# A nanobody against a buckwheat seed albumin

Our target is the 2S seed storage albumin of Fagopyrum tataricum: RDEGFDLGETQMSSKCTRQVKMMEPELVKCNRYIAMDIMDDKYEEALSRIQGEGCESEEKFLRGCCVAMKEMEDECVCEWMKMMVENQKGRIGETLMRKGIRDLKELPNKCGISEMECHSRGNWYYV

Our starting binder is this nanobody: QVQLVESGGGLVQAGGSLRLSCAASGFTISNAVIAWFRRAPGKEREFVAAINGGTGATFYTDSVKGRFTISRDHAKNTVSLQMNSLRPEDTAVYYCATLSKYFFAPYWGQGTRVTVSA

Co-folded model of the target and the binder:
């Protein structure tokens, strides 16, 4: 149970809340993928070892992440990305935040999903 | 609001001991992985030790294994790093971090300085 990091602040619609919850195991792999790109390998190694998970490649994390990108409606992927940005805003340095946002925006394209643009009140790229 | 506050750093001679403490607020350590990292002058930040706050499982980098012990205290919501047999190469700023699969980057404390003199 992850009550200490309450991600249950849902400004999302009921539909998108259900999709995020259903795809949570795959969406977590998106975060692992981004972490490997923006943090050094020692951060990911530590997380894998202490949680009892085997070492997994960047490619394997992306593959799992792409399951969620393909199964969820574009609207709900966009709301999930916005939630990720909001949950980390003010909690990490601006440089890492900017790199994380860049990687979030590129996830659909890396998964072969072209032309997904997230327009929450016009533009989600406001952070 | 998630917050991590390190304490216990200082000056110590080689062979000596120090105990670092990481006080957590805004979350319960039983739901998190807490790690110590360190950054020596002119070097990259490196992993030292981690503990799963829920299971108690621990992991150490090779250079500190047998000398450092990470532990948790649920009542105080703190994680400690007992550092024994200190060497000059252990000199660094030590950071407490919470590691979570729900964030793409760790949440860091401000650091506490450890200086080990020859």

Numbering runs sequentially along each chain, without an antibody scheme. The site is mostly helical. The binder's framework, CDR1 and CDR2 meet the target between Y43 and Q51, while CDR3 places F104 among target I34, I38 and L104. Every structure and binding effect here is computed rather than measured, and could be mistaken.

## CDR3 and the helices around it

We begin with A57S/K101R, after which predicted affinity is about the same. Position 57 grazes target I50 either way, and arginine, like lysine, rests against target V28 with a backbone hydrogen bond to target N31. We keep the starting design.

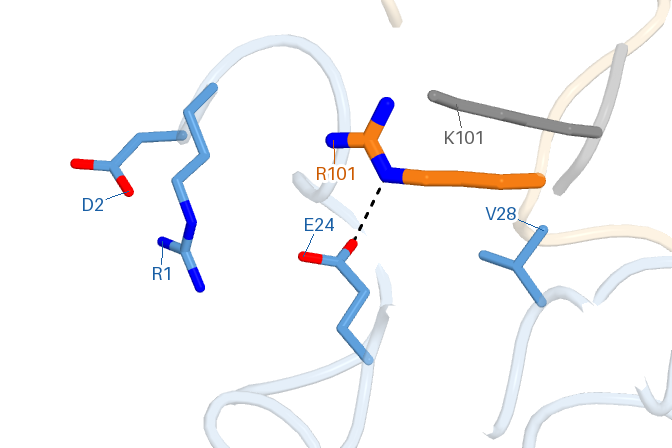
K101R near target E24 and V28, with the old side chain gray, the new one orange and target residues blue. Throughout, dashed lines are the polar contacts of just the one model drawn; the text follows the consensus of the predictions, so the two can differ.

Taken together, S100V/A105Y appears to favor binding in the model. Position 100 makes little contact either way. Tyrosine 105 keeps alanine's backbone bond to target Q88, reaches target A35, I38, L96 and G100, and hydrogen-bonds to target D103. That wider coverage may explain the gain, although the changes aren't separated. This becomes the running best.

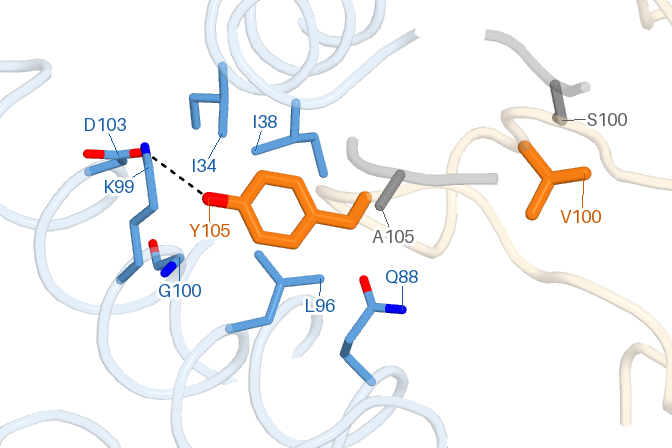
S100V/A105Y, with target I38, Q88, L96 and D103.

Now the binder is altered by A57S/Y105A, and its predicted grip loosens slightly. Serine 57 loses contact with target I50, alanine 105 trades tyrosine's broad packing for target I92, and the binder shifts. Neither change is kept.

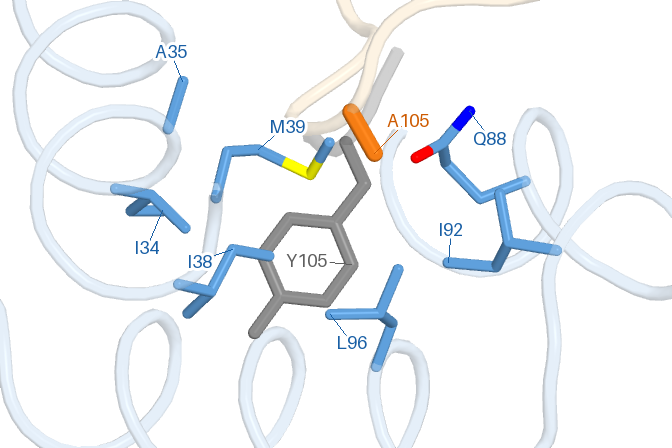
Y105A among target I38, Q88, I92 and L96.

After K101F/Y105E, predicted affinity is far lower. The pair removes a salt bridge to target E24 and puts a charge where tyrosine lay on a largely nonpolar patch. Either could be costly, but the binder can't be placed reliably, so its new contacts are unknown.

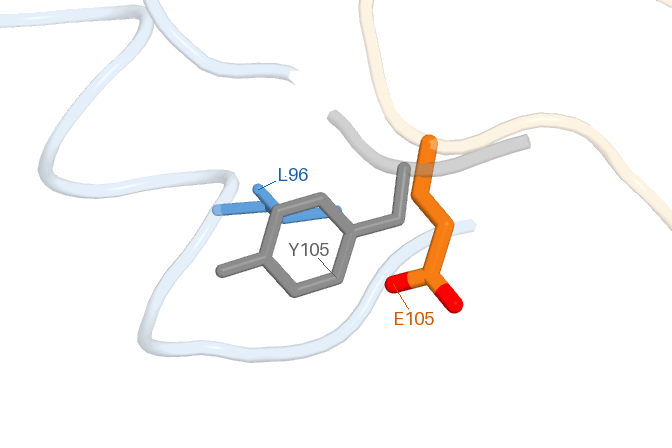
Y105E near target L96, with the old binder laid onto the new pose.

The pair I51F/F103L is predicted to be roughly binding-neutral. Position 51 only skims target I50. Leucine 103 preserves the contacts with target N31, N87 and Q88 while exchanging target R91 for F5, so a ring seems dispensable here. The running best stands.

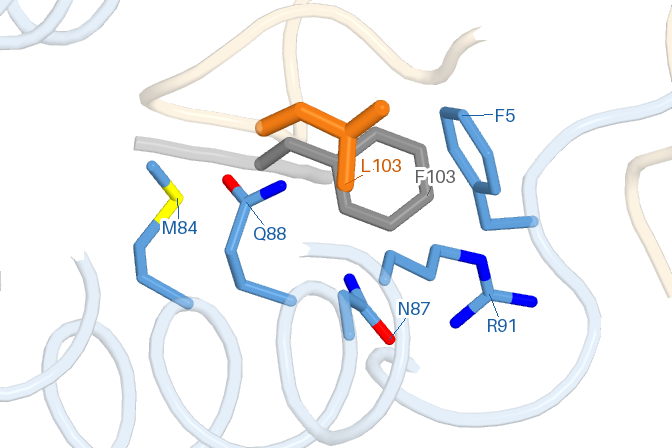
F103L beside target F5, N87, Q88 and R91.

With V100S/F103A, the modelled grip tightens slightly. Position 100 stays marginal, and alanine 103 gives up most of phenylalanine's contact with target N87, Q88 and R91. Next door, binder Y102 gains a hydrogen bond to target E24 and contact with target M83, so perhaps the loop has more room to settle. We carry both changes forward.

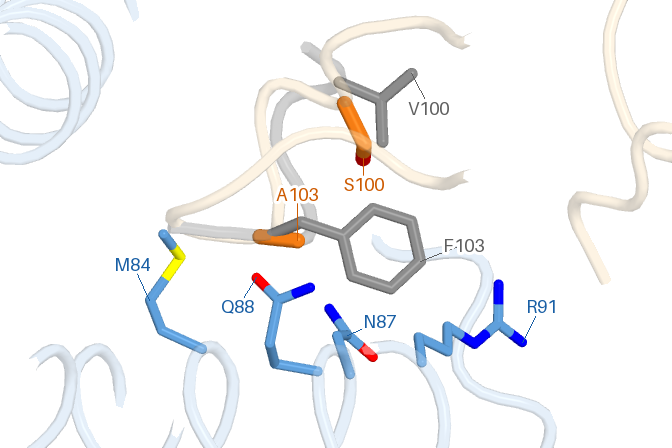
V100S/F103A, with target M84, N87, Q88 and R91.

After Y102M/Y105D, computed affinity is far lower. Y102 had touched target F5, E24 and M83, while Y105 had covered the patch around target I38 and L96. No dependable arrangement emerges for the variant. An acid at 105 again accompanies a large loss, plausibly because burying a charge is expensive, though again it has a partner change.

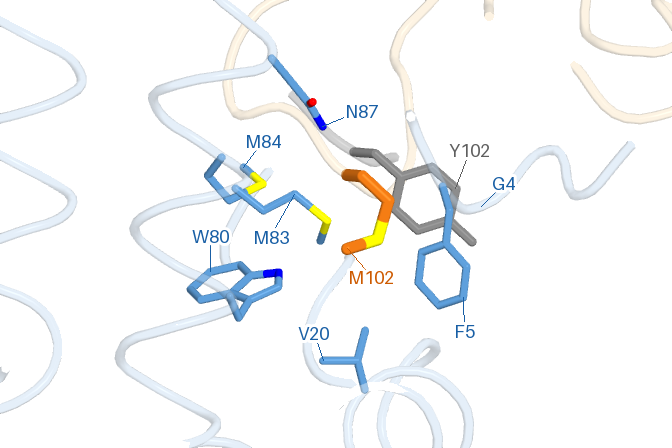
Y102M near target F5, M83 and N87.

In combination, L99P/Y105A is predicted to favor binding greatly. Proline, like leucine, only brushes target Y43, and alanine 105 retains just the backbone bond to target Q88. Binder F104 gains target I38, and binder P106 gains target Y43 and a backbone bond to Q88, while Y102 loses its bond to target E24.

Recall that Y105A earlier came with a slight loss, so the setting seems to matter. Proline restricts the backbone and may hold the loop in a better fit, but no trial isolates it. This is our new running best.

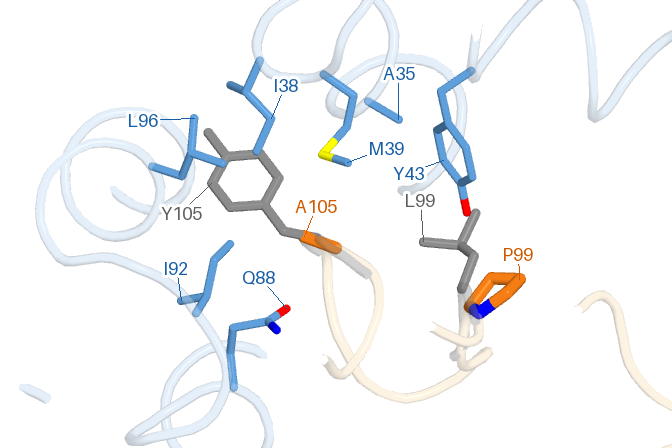
L99P/Y105A, with target I38, M39, Y43 and Q88.

## CDR2 and the flanks of CDR3

The binder next takes T58M/P106N, and its predicted grip loosens. Position 58 hardly meets target I50 in either form. Asparagine 106 keeps the contacts with target Y43 and Q88, even adding a hydrogen bond to Y43, but loses target M39. Proline's rigid, nonpolar ring may suit this surface better, and it stays.

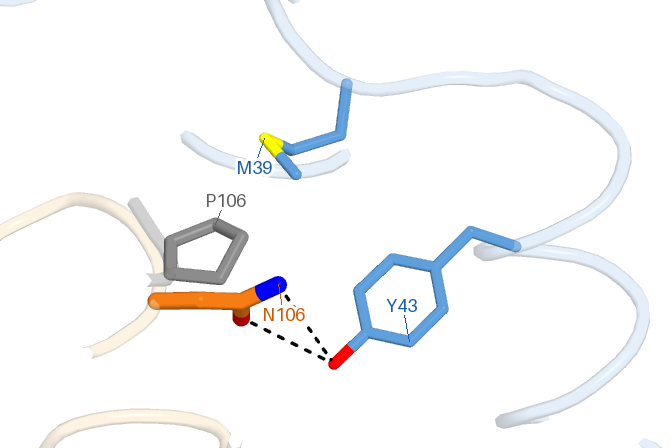
P106N beside target M39 and Y43.

After K101R/Y102R, expected affinity is about the same. The salt bridge to target E24 passes from position 101 to 102, which still touches target M83 and N87. One positive charge apparently substitutes for another. We keep the running best.

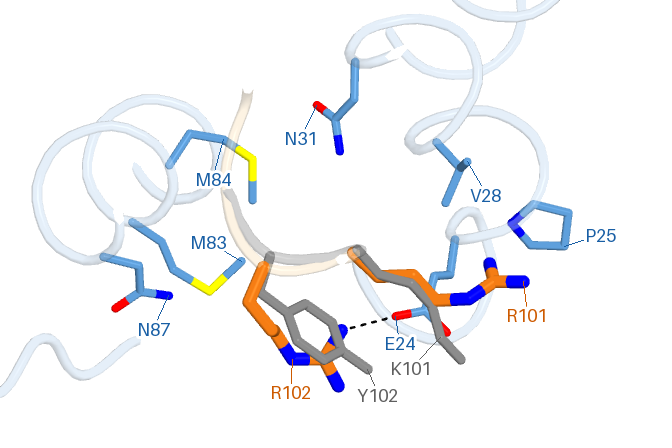
K101R/Y102R, with target E24, V28, M83 and N87.

Taken as a pair, N52Y/Y107S appears binding-neutral in the prediction. Tyrosine 52 still lies against target I50 but lacks asparagine's hydrogen bond to its backbone, and serine 107 lets go of target R91. New contacts elsewhere, including binder F59 with target K42, may compensate. Neither change goes forward.

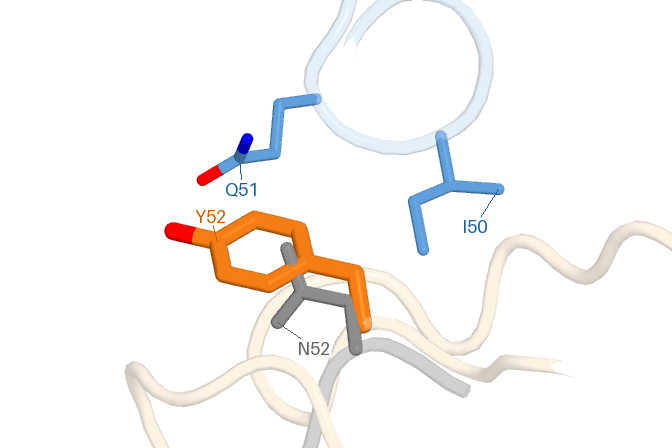
N52Y beside target I50 and Q51.

With A57S/A103F, the modelled grip loosens. Position 57 still meets target I50, and phenylalanine 103 adds target N87. However, binder Y102 loses target M83, and binder P106 loses its backbone bond to target Q88. Bulk at 103 may disturb its neighbors, which fits the earlier slight gain with alanine, though serine could contribute.

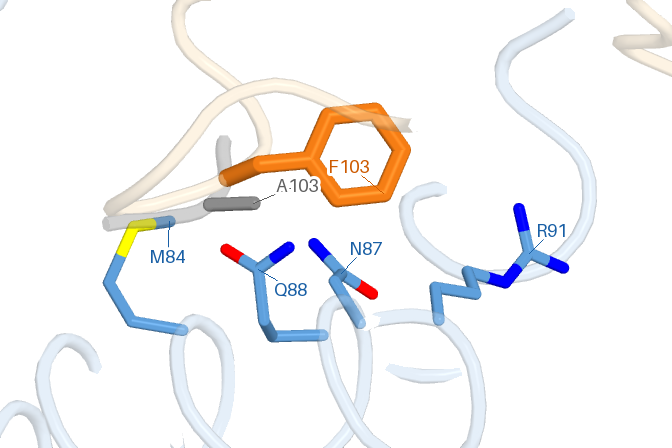
A103F among target M84, N87, Q88 and R91.

After I51V/A57F, predicted affinity is essentially unchanged. Position 51 remains at the fringe of target I50, and the larger ring at 57 finds only that same residue, as alanine did. The running best holds.

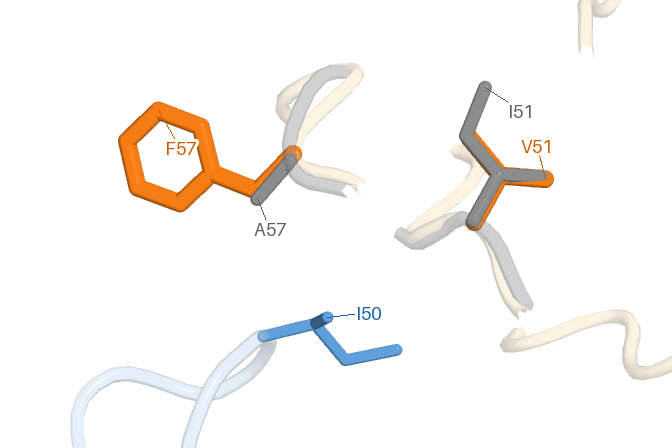
I51V/A57F next to target I50.

## The CDR3 tip and its charged rim

Together, Y102L/F104W is computed to be about neutral for binding. Leucine 102 keeps target F5 and N87 but exchanges target M83 for E3 and G4. Tryptophan occupies phenylalanine's pocket by target I34, I38 and L104, adding a hydrogen bond to target N31, while binder K101 loses its salt bridge. The pocket seems to accept a larger ring, but the pair isn't adopted.

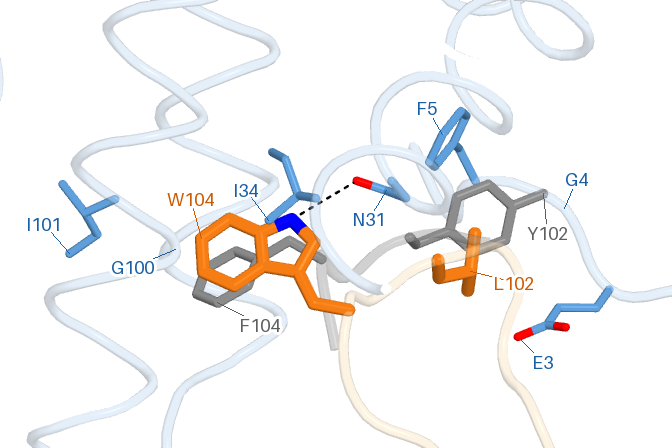
Y102L/F104W, with target F5, N31, I34 and I101.

The binder is altered by K101R/Y107S, and its predicted grip loosens. Arginine keeps the salt bridge to target E24 but loses target V28, serine 107 releases target R91, and binder P106 loses its bond to target Q88. Each change has appeared in a neutral pair, and the contacts don't clearly explain why this combination costs more.

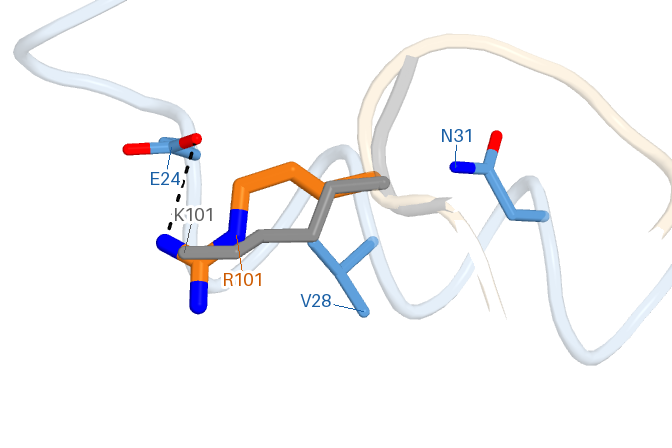
K101R near target E24, V28 and N31.

## The whole interface

The best design overall comes from the L99P/Y105A trial: QVQLVESGGGLVQAGGSLRLSCAASGFTISNAVIAWFRRAPGKEREFVAAINGGTGATFYTDSVKGRFTISRDHAKNTVSLQMNSLRPEDTAVYYCATPSKYAFAPYWGQGTRVTVSA

Positions 100 and 105 have returned to their original residues, so it differs from the start only by L99P/F103A. It is predicted to bind far better, with moderate confidence in the modelled interface.

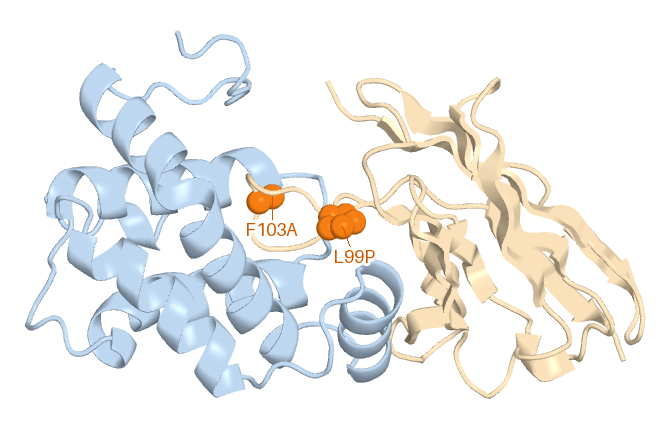
The final complex, with the target pale blue, the binder pale orange and the side chains changed by L99P/F103A as orange spheres.

So what does this target want? The predictions favor a large aromatic at binder 104, in the pocket by target I34, I38 and L104, with nearby backbone bonds to target N31, N87 and Q88. They favor proline at 106 against target M39 and Y43, and the combination of proline at 99 with alanines at 103 and 105, probably for loop shape.

Around that core, the best model pairs binder K101 with target E24 and binder Y107 with target R91, though neither contact seems indispensable. Binder F37, F47 and F59, never varied, cover the target from M39 to R49.

Extra bulk in CDR2 brings no predicted gain. The changes to avoid, all judged from pairs, are phenylalanine at 103, asparagine at 106, K101R together with Y107S and, above all, an acidic side chain at 105.